Researcher: The target is an HPr family phosphocarrier protein from Lachnospiraceae.

Target sequence: MYNKKTVIRLNTLDDVQEFVGAASKCDFDIDLKYRQILIDAKSLLGVIGIGTNNDFKVCYMGDDQAFDNVVDKFTVA

Starting antibody Fv, numbered sequentially along each chain: VH: QVQLVQSGAEVKKPGASVKVSCKAFGYTFTRYRMHWVRQAPGQGLEWVGWIILAGGDTNYAQKFQGRVTMTRDTSISTAYMELSRLRSDDTAVYYCARNTSSSFSLGIWGQGTMVTVSS VL: DIQMTQSPSSVSASVGDRVTIACRASESILIFLNWYQQRPGKAPQLLIYAASILHSGVPSRFSGSGSGTDFTLTINSLQPEDFATYYCQQHFNETFTFGGGTKLEIK

Here is the predicted structure of the unmutated complex.
Amino acid sequence: MYNKKTVIRLNTLDDVQEFVGAASKCDFDIDLKYRQILIDAKSLLGVIGIGTNNDFKVCYMGDDQAFDNVVDKFTVA
Amino acid sequence: QVQLVQSGAEVKKPGASVKVSCKAFGYTFTRYRMHWVRQAPGQGLEWVGWIILAGGDTNYAQKFQGRVTMTRDTSISTAYMELSRLRSDDTAVYYCARNTSSSFSLGIWGQGTMVTVSS
Amino acid sequence: DIQMTQSPSSVSASVGDRVTIACRASESILIFLNWYQQRPGKAPQLLIYAASILHSGVPSRFSGSGSGTDFTLTINSLQPEDFATYYCQQHFNETFTFGGGTKLEIK
């Protein structure tokens, strides 16, 4: 189903803006999960609402090299 | 330009099934998940579930587990909701709705499909 | 499931009035709350997301506030087209729930 799953950490507001910016350019759904909370990875307000310095599970199915690179940059596991 | 167009009204007997369609226009179909929301006559809105259109993953409200199936055909940009073992209290308008890119907010709605279940 | 309680269930007001509608969540949903307007015989329309942000095209007489469990929709200077039912909706977790609605009637 989702063929790309990883855990990322966004430490600063700049990290959040970079991640959300890249996600927003994708032509597919991207989920962030924090515990049982589901967040649209394209929603800056959704991510900020949880806060920085948290681990999120990123789930998506699709190909976007710029987004894949940004995911790799923030991957912790 | 962006719109969701649903199938026409249905009249069903108790115990039957109904399958409602929702065709998307004006955007990349798989970019957003599709929600289904129903409204019984004179009543409020009730979330039925969502489907992630790229991969087909679904999530249903507890009340509908075991009776609802959401599917899609990406080749024709169409989402489906099938509700089985119908009862009279399933009589409602069924909407498809798409979330916006700014949050899980339902910014685009279909026109609704009336499903009437009567003996 | 997170339960959403709206009050009042209905309200009568005159054109030009200020109307306030409340929505309370059974547990904290942070800012993950939306407001919808539904005119008779029409599909719902998004008014406000993230508790306080107006959706594109929504008149500035609408405003939302709150976080956590207590949320408010305010309509300043009520207009005839504001005669509708209003719903709050949480999306804090993977299951979404709507409030019971508030019907706004014009005197």

Modeller: All structures and effects on binding here are computed predictions, presumably reasonable guesses but not measurements.

Researcher: What does heavy-chain R33K+D57F do? R33 forms salt bridges with target D29 and D31, and D57 rests against target M1.

Modeller: Predicted affinity increases, making this the working design. K33 keeps the salt bridges, F57 covers target M1 and Y2, and heavy-chain T30 and A54 gain contacts. The ring probably buries more surface than aspartate, though either substitution could be responsible.

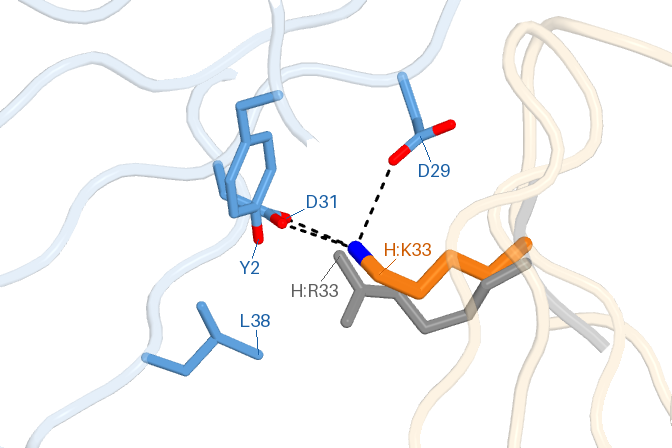
Heavy-chain R33K near target D29 and D31, with the old side chain gray, the new one orange and target residues blue. In every panel, a dashed line is a polar contact in that particular model; a bond that most other predictions lack is treated as absent in the text.

Researcher: And light-chain F92Y+N93F, in CDR-L3? F92 lies against target I37 and shares a backbone hydrogen bond with L38, while N93 grazes target Q36 and L38.

Modeller: Predicted affinity decreases, so neither is kept. F93 meets target Q36, and Y92 retains I37 but loses the backbone bond, which may be the cost.

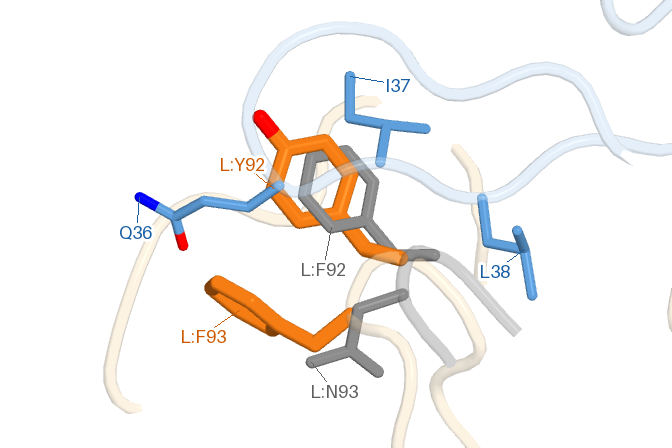
Light-chain F92Y+N93F beside target Q36, I37 and L38.

Researcher: What about heavy-chain T28Y + light-chain F92T? T28 touches target D27, and F92 holds target I37 and L38.

Modeller: This design decreases predicted affinity and is dropped. Y28 finds no steady partner. T92 still touches target I37 but lacks the backbone bond to L38. These losses seem to outweigh new contacts from light-chain L30 and F32.

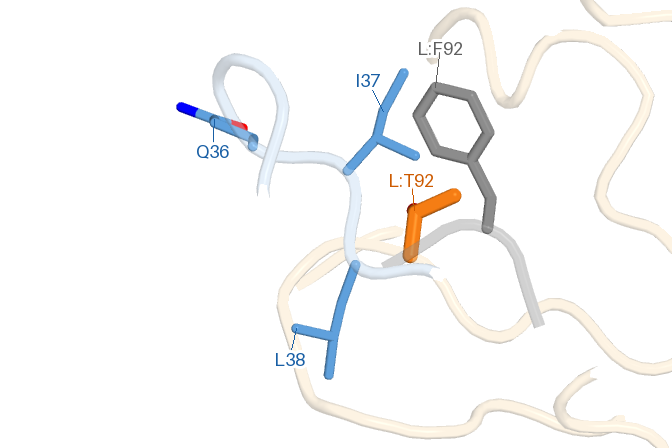
Light-chain F92T with target Q36, I37 and L38.

Researcher: Heavy-chain I52 leans on target Y2. How does heavy-chain I52K + light-chain F92R fare, again changing the partner of target I37 and L38?

Modeller: Predicted affinity decreases, and the working design stands. K52 trades target Y2 for salt bridges with D29 and D31, and heavy-chain F57 loses target M1. R92 preserves the old contacts. Extra charge at acids already paired may not repay the lost packing.

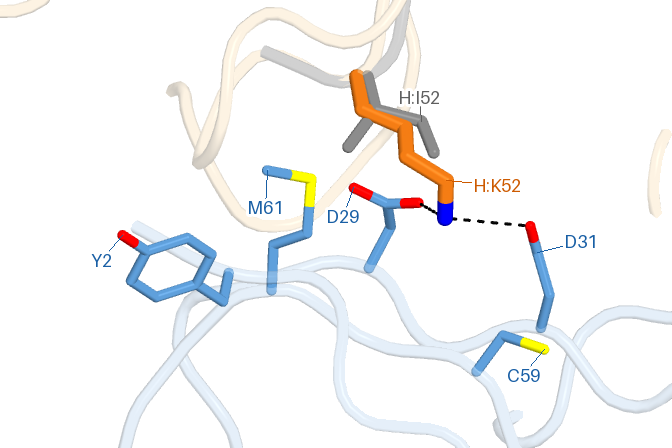
Heavy-chain I52K among target Y2, D29, D31 and M61.

Researcher: Consider heavy-chain K33R+F104R. K33 pairs with target D29 and D31, and F104, in CDR-H3, lies across target L38, I39 and D40.

Modeller: Predicted affinity is about unchanged, so the pair is not adopted. R33 keeps the salt bridges, while R104 bridges to target D29, D31 and D40. Those gains may just offset the lost ring packing and backbone bonds to target D29.

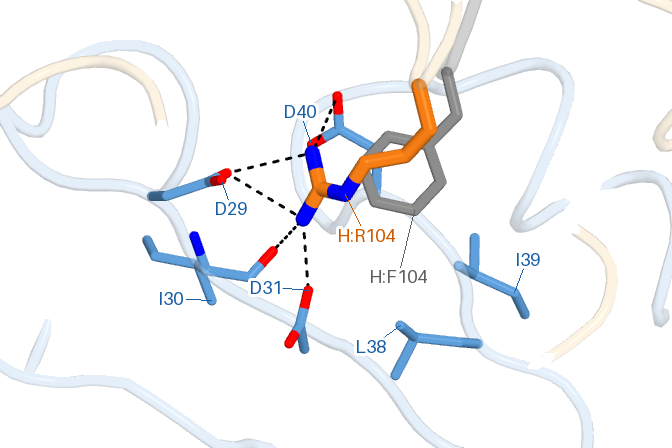
Heavy-chain F104R amid target D29, D31, L38 and D40.

Researcher: And heavy-chain F104T+S105N? That replaces the same ring over target L38, I39 and D40, plus a serine with no stable contact.

Modeller: Predicted affinity decreases sharply, and both are discarded. The antibody cannot be placed reliably, so contacts offer no explanation. Threonine may be too small to fill the ring's space.

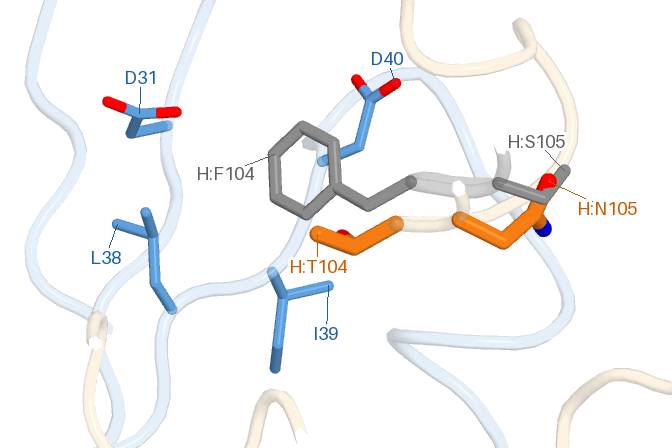
Heavy-chain F104T+S105N with target D31, L38, I39 and D40.

Researcher: What happens with heavy-chain T100Y + light-chain F32I? T100 only brushes target D40, and F32 sits against target I50.

Modeller: There is a large decrease in predicted affinity, so the working design stays. The binding geometry is again uncertain. Crowding by tyrosine and loss of aromatic packing are both possible.

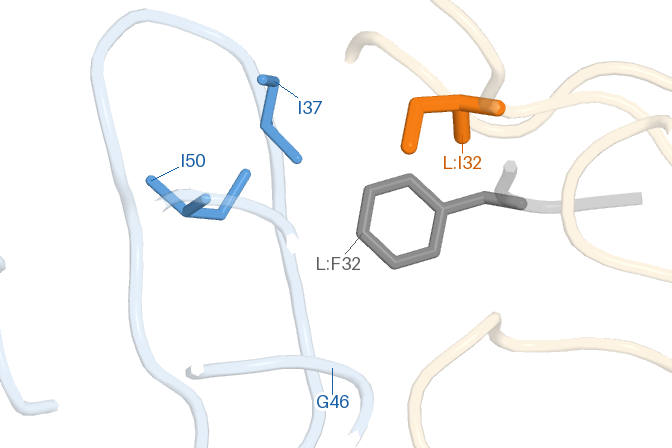
Light-chain F32I near target I37, G46 and I50.

Researcher: How about heavy-chain K33L+I52L? K33 bridges to target D29 and D31, and I52 contacts target Y2.

Modeller: Predicted affinity decreases steeply, and neither carries forward. No dependable arrangement emerges. Leucine cannot form salt bridges, so I suspect the lost charge, although I52L may contribute.

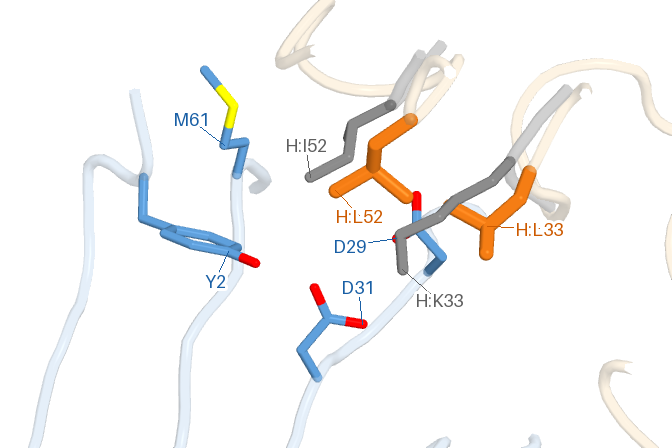
Heavy-chain K33L+I52L laid onto the working design's pose, near target Y2, D29, D31 and M61.

Researcher: Take heavy-chain Y32R + light-chain N93Y. Y32 scarcely reaches target D29, and N93 skims target Q36 and L38.

Modeller: Predicted affinity increases, and this becomes the working design. R32 forms a salt bridge with target D29 and a hydrogen bond to the D27 backbone, while Y93 settles against target Q36 and I37. The antibody shifts, with heavy-chain K33, A54 and N99 gaining contacts as T28 and T30 lose some. Both substitutions plausibly put underused positions to work.

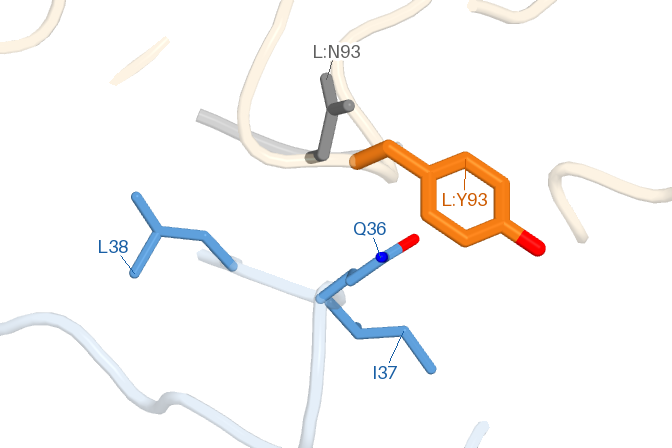
Light-chain N93Y beside target Q36, I37 and L38.

Researcher: What of heavy-chain F104T + light-chain E94I? F104 now covers target D31, L38 and I39. E94 forms a salt bridge with target K33, bonds to the Q36 backbone and touches L38.

Modeller: The pair decreases predicted affinity and is set aside. T104 reaches only target D40. I94 gives up the salt bridge but keeps the other contacts. Removing the ring is the likelier cause, given the earlier F104T design.

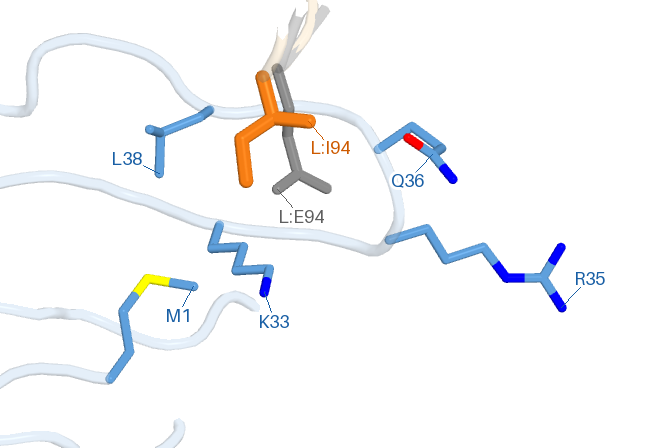
Light-chain E94I near target K33, Q36 and L38.

Researcher: And heavy-chain F57V+F104Y? F57 spans target M1 and Y2, and F104 still covers target D31, L38 and I39.

Modeller: Predicted affinity decreases, so both phenylalanines stay. V57 touches only target M1. Y104 hydrogen-bonds to target D31 and keeps L38 but loses I39. The new bond apparently cannot make up for the reduced packing.

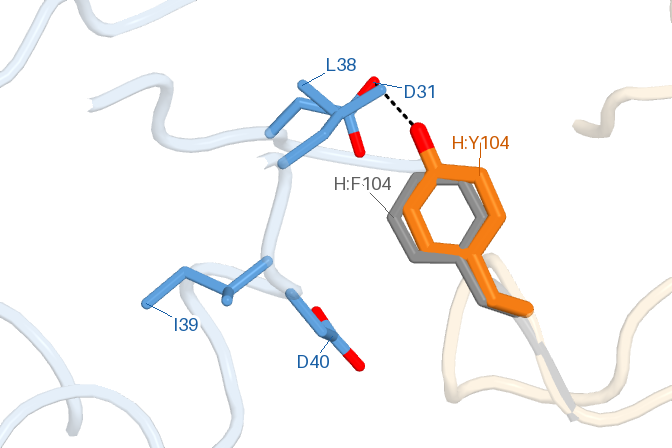
Heavy-chain F104Y with target D31, L38, I39 and D40.

Researcher: What does heavy-chain S102R + light-chain E94I give? S102 hydrogen-bonds to target D40, and E94 engages target K33, Q36 and L38.

Modeller: An increase in predicted affinity, and both enter the working design. R102 lies along target D40 and K42 without a salt bridge, and I94 keeps target Q36 and L38. Heavy-chain W50 gains target Y2, while light-chain I31 and F92 gain target G46 and I50, respectively. Broader packing probably helps. Since E94I is tolerated here, F104T looks more responsible for the decrease when those two were paired.

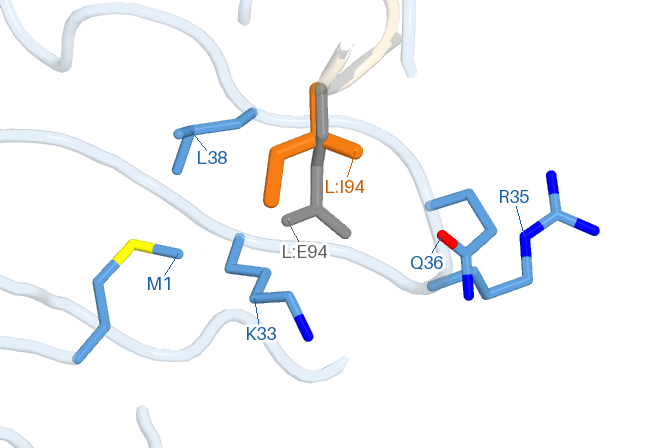
Light-chain E94I alongside target K33, Q36 and L38.

Researcher: Suppose we make heavy-chain K33R + light-chain Y93N. K33 pairs with target D29 and D31, and Y93 rests on target Q36 and I37.

Modeller: Predicted affinity decreases greatly, leaving the working design as it is. R33 makes the same bonds as lysine, but N93 hardly reaches the target, and heavy-chain W50 and light-chain L30 lose packing. That points toward the missing tyrosine, without clearing K33R.

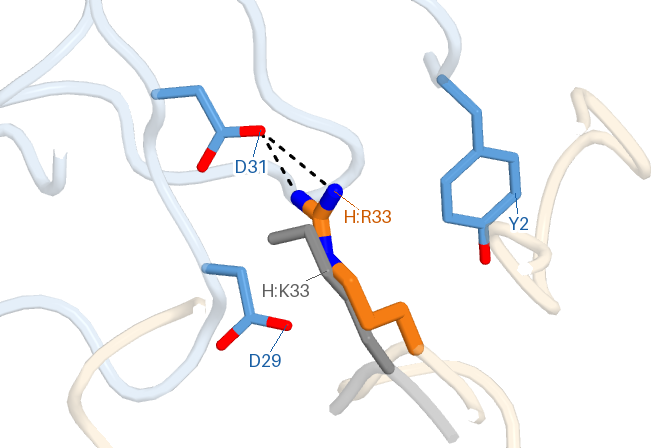
Heavy-chain K33R near target Y2, D29 and D31.

Researcher: How does heavy-chain R32Y+F57E do? R32 bonds to target D27 and D29, and F57 covers target M1, Y2 and M61.

Modeller: It decreases predicted affinity and is not retained. Y32 merely grazes target D29. E57 keeps target M1 and hydrogen-bonds to the Y2 backbone, but leaves M61. The lost salt bridge and lost ring could each matter.

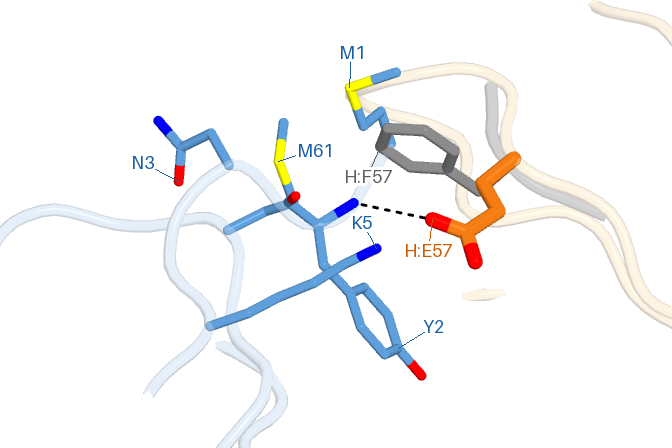
Heavy-chain F57E beside target M1, Y2 and M61.

Researcher: And light-chain Y93N+I94Y? Y93 contacts target Q36 and I37, while I94 touches target L38 and shares a backbone bond with Q36.

Modeller: Predicted affinity decreases, so neither is taken up. N93 again makes only glancing contact. Y94 hydrogen-bonds to target K33 and keeps L38, but loses the backbone bond. Both designs containing Y93N fare worse, suggesting the ring matters there, though it is never changed alone.

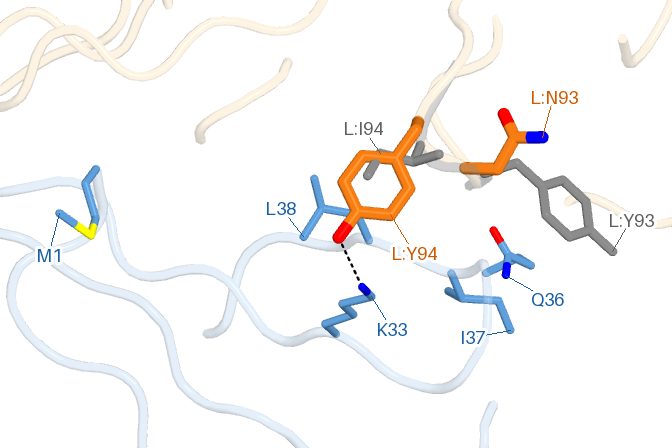
Light-chain Y93N+I94Y with target K33, Q36, I37 and L38.

Researcher: Which design is best overall?

Modeller: The one carrying heavy-chain Y32R+R33K+D57F+S102R and light-chain N93Y+E94I. Its predicted affinity increases greatly over the start, with moderate confidence in the modelled interface.

Its sequence: VH: QVQLVQSGAEVKKPGASVKVSCKAFGYTFTRRKMHWVRQAPGQGLEWVGWIILAGGFTNYAQKFQGRVTMTRDTSISTAYMELSRLRSDDTAVYYCARNTSRSFSLGIWGQGTMVTVSS VL: DIQMTQSPSSVSASVGDRVTIACRASESILIFLNWYQQRPGKAPQLLIYAASILHSGVPSRFSGSGSGTDFTLTINSLQPEDFATYYCQQHFYITFTFGGGTKLEIK

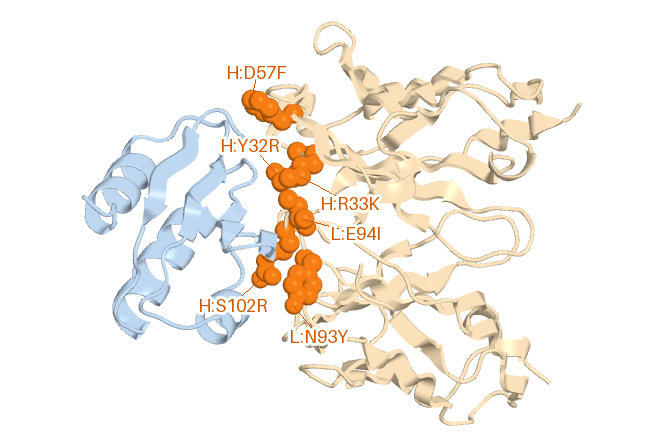
The whole final complex, target pale blue and binder pale orange, with side chains that differ from the start as orange spheres.

Researcher: What does this target want from a binder?

Modeller: The predictions favor positive side chains at heavy-chain 31 to 33, facing the acidic target residues D27, D29 and D31. Elsewhere they mostly favor packing: heavy-chain F57 and I52 around target Y2, heavy-chain F104 on the strand bearing target L38 and I39, and the long heavy-chain R102 along target D40 and K42. Light-chain 92 to 94 do best as phenylalanine, tyrosine and isoleucine, covering target Q36 to I39 with backbone hydrogen bonds intact. Hydrophobic light-chain 30 to 32 meet the target helix around G46 and I50.

Because the substitutions come in pairs, each preference is an inference. Still, the predictions argue against removing the charge at heavy-chain 32 or 33, replacing the interface rings with small side chains, or disturbing those backbone bonds. Trading packing for extra polar bonds at best breaks even in these designs.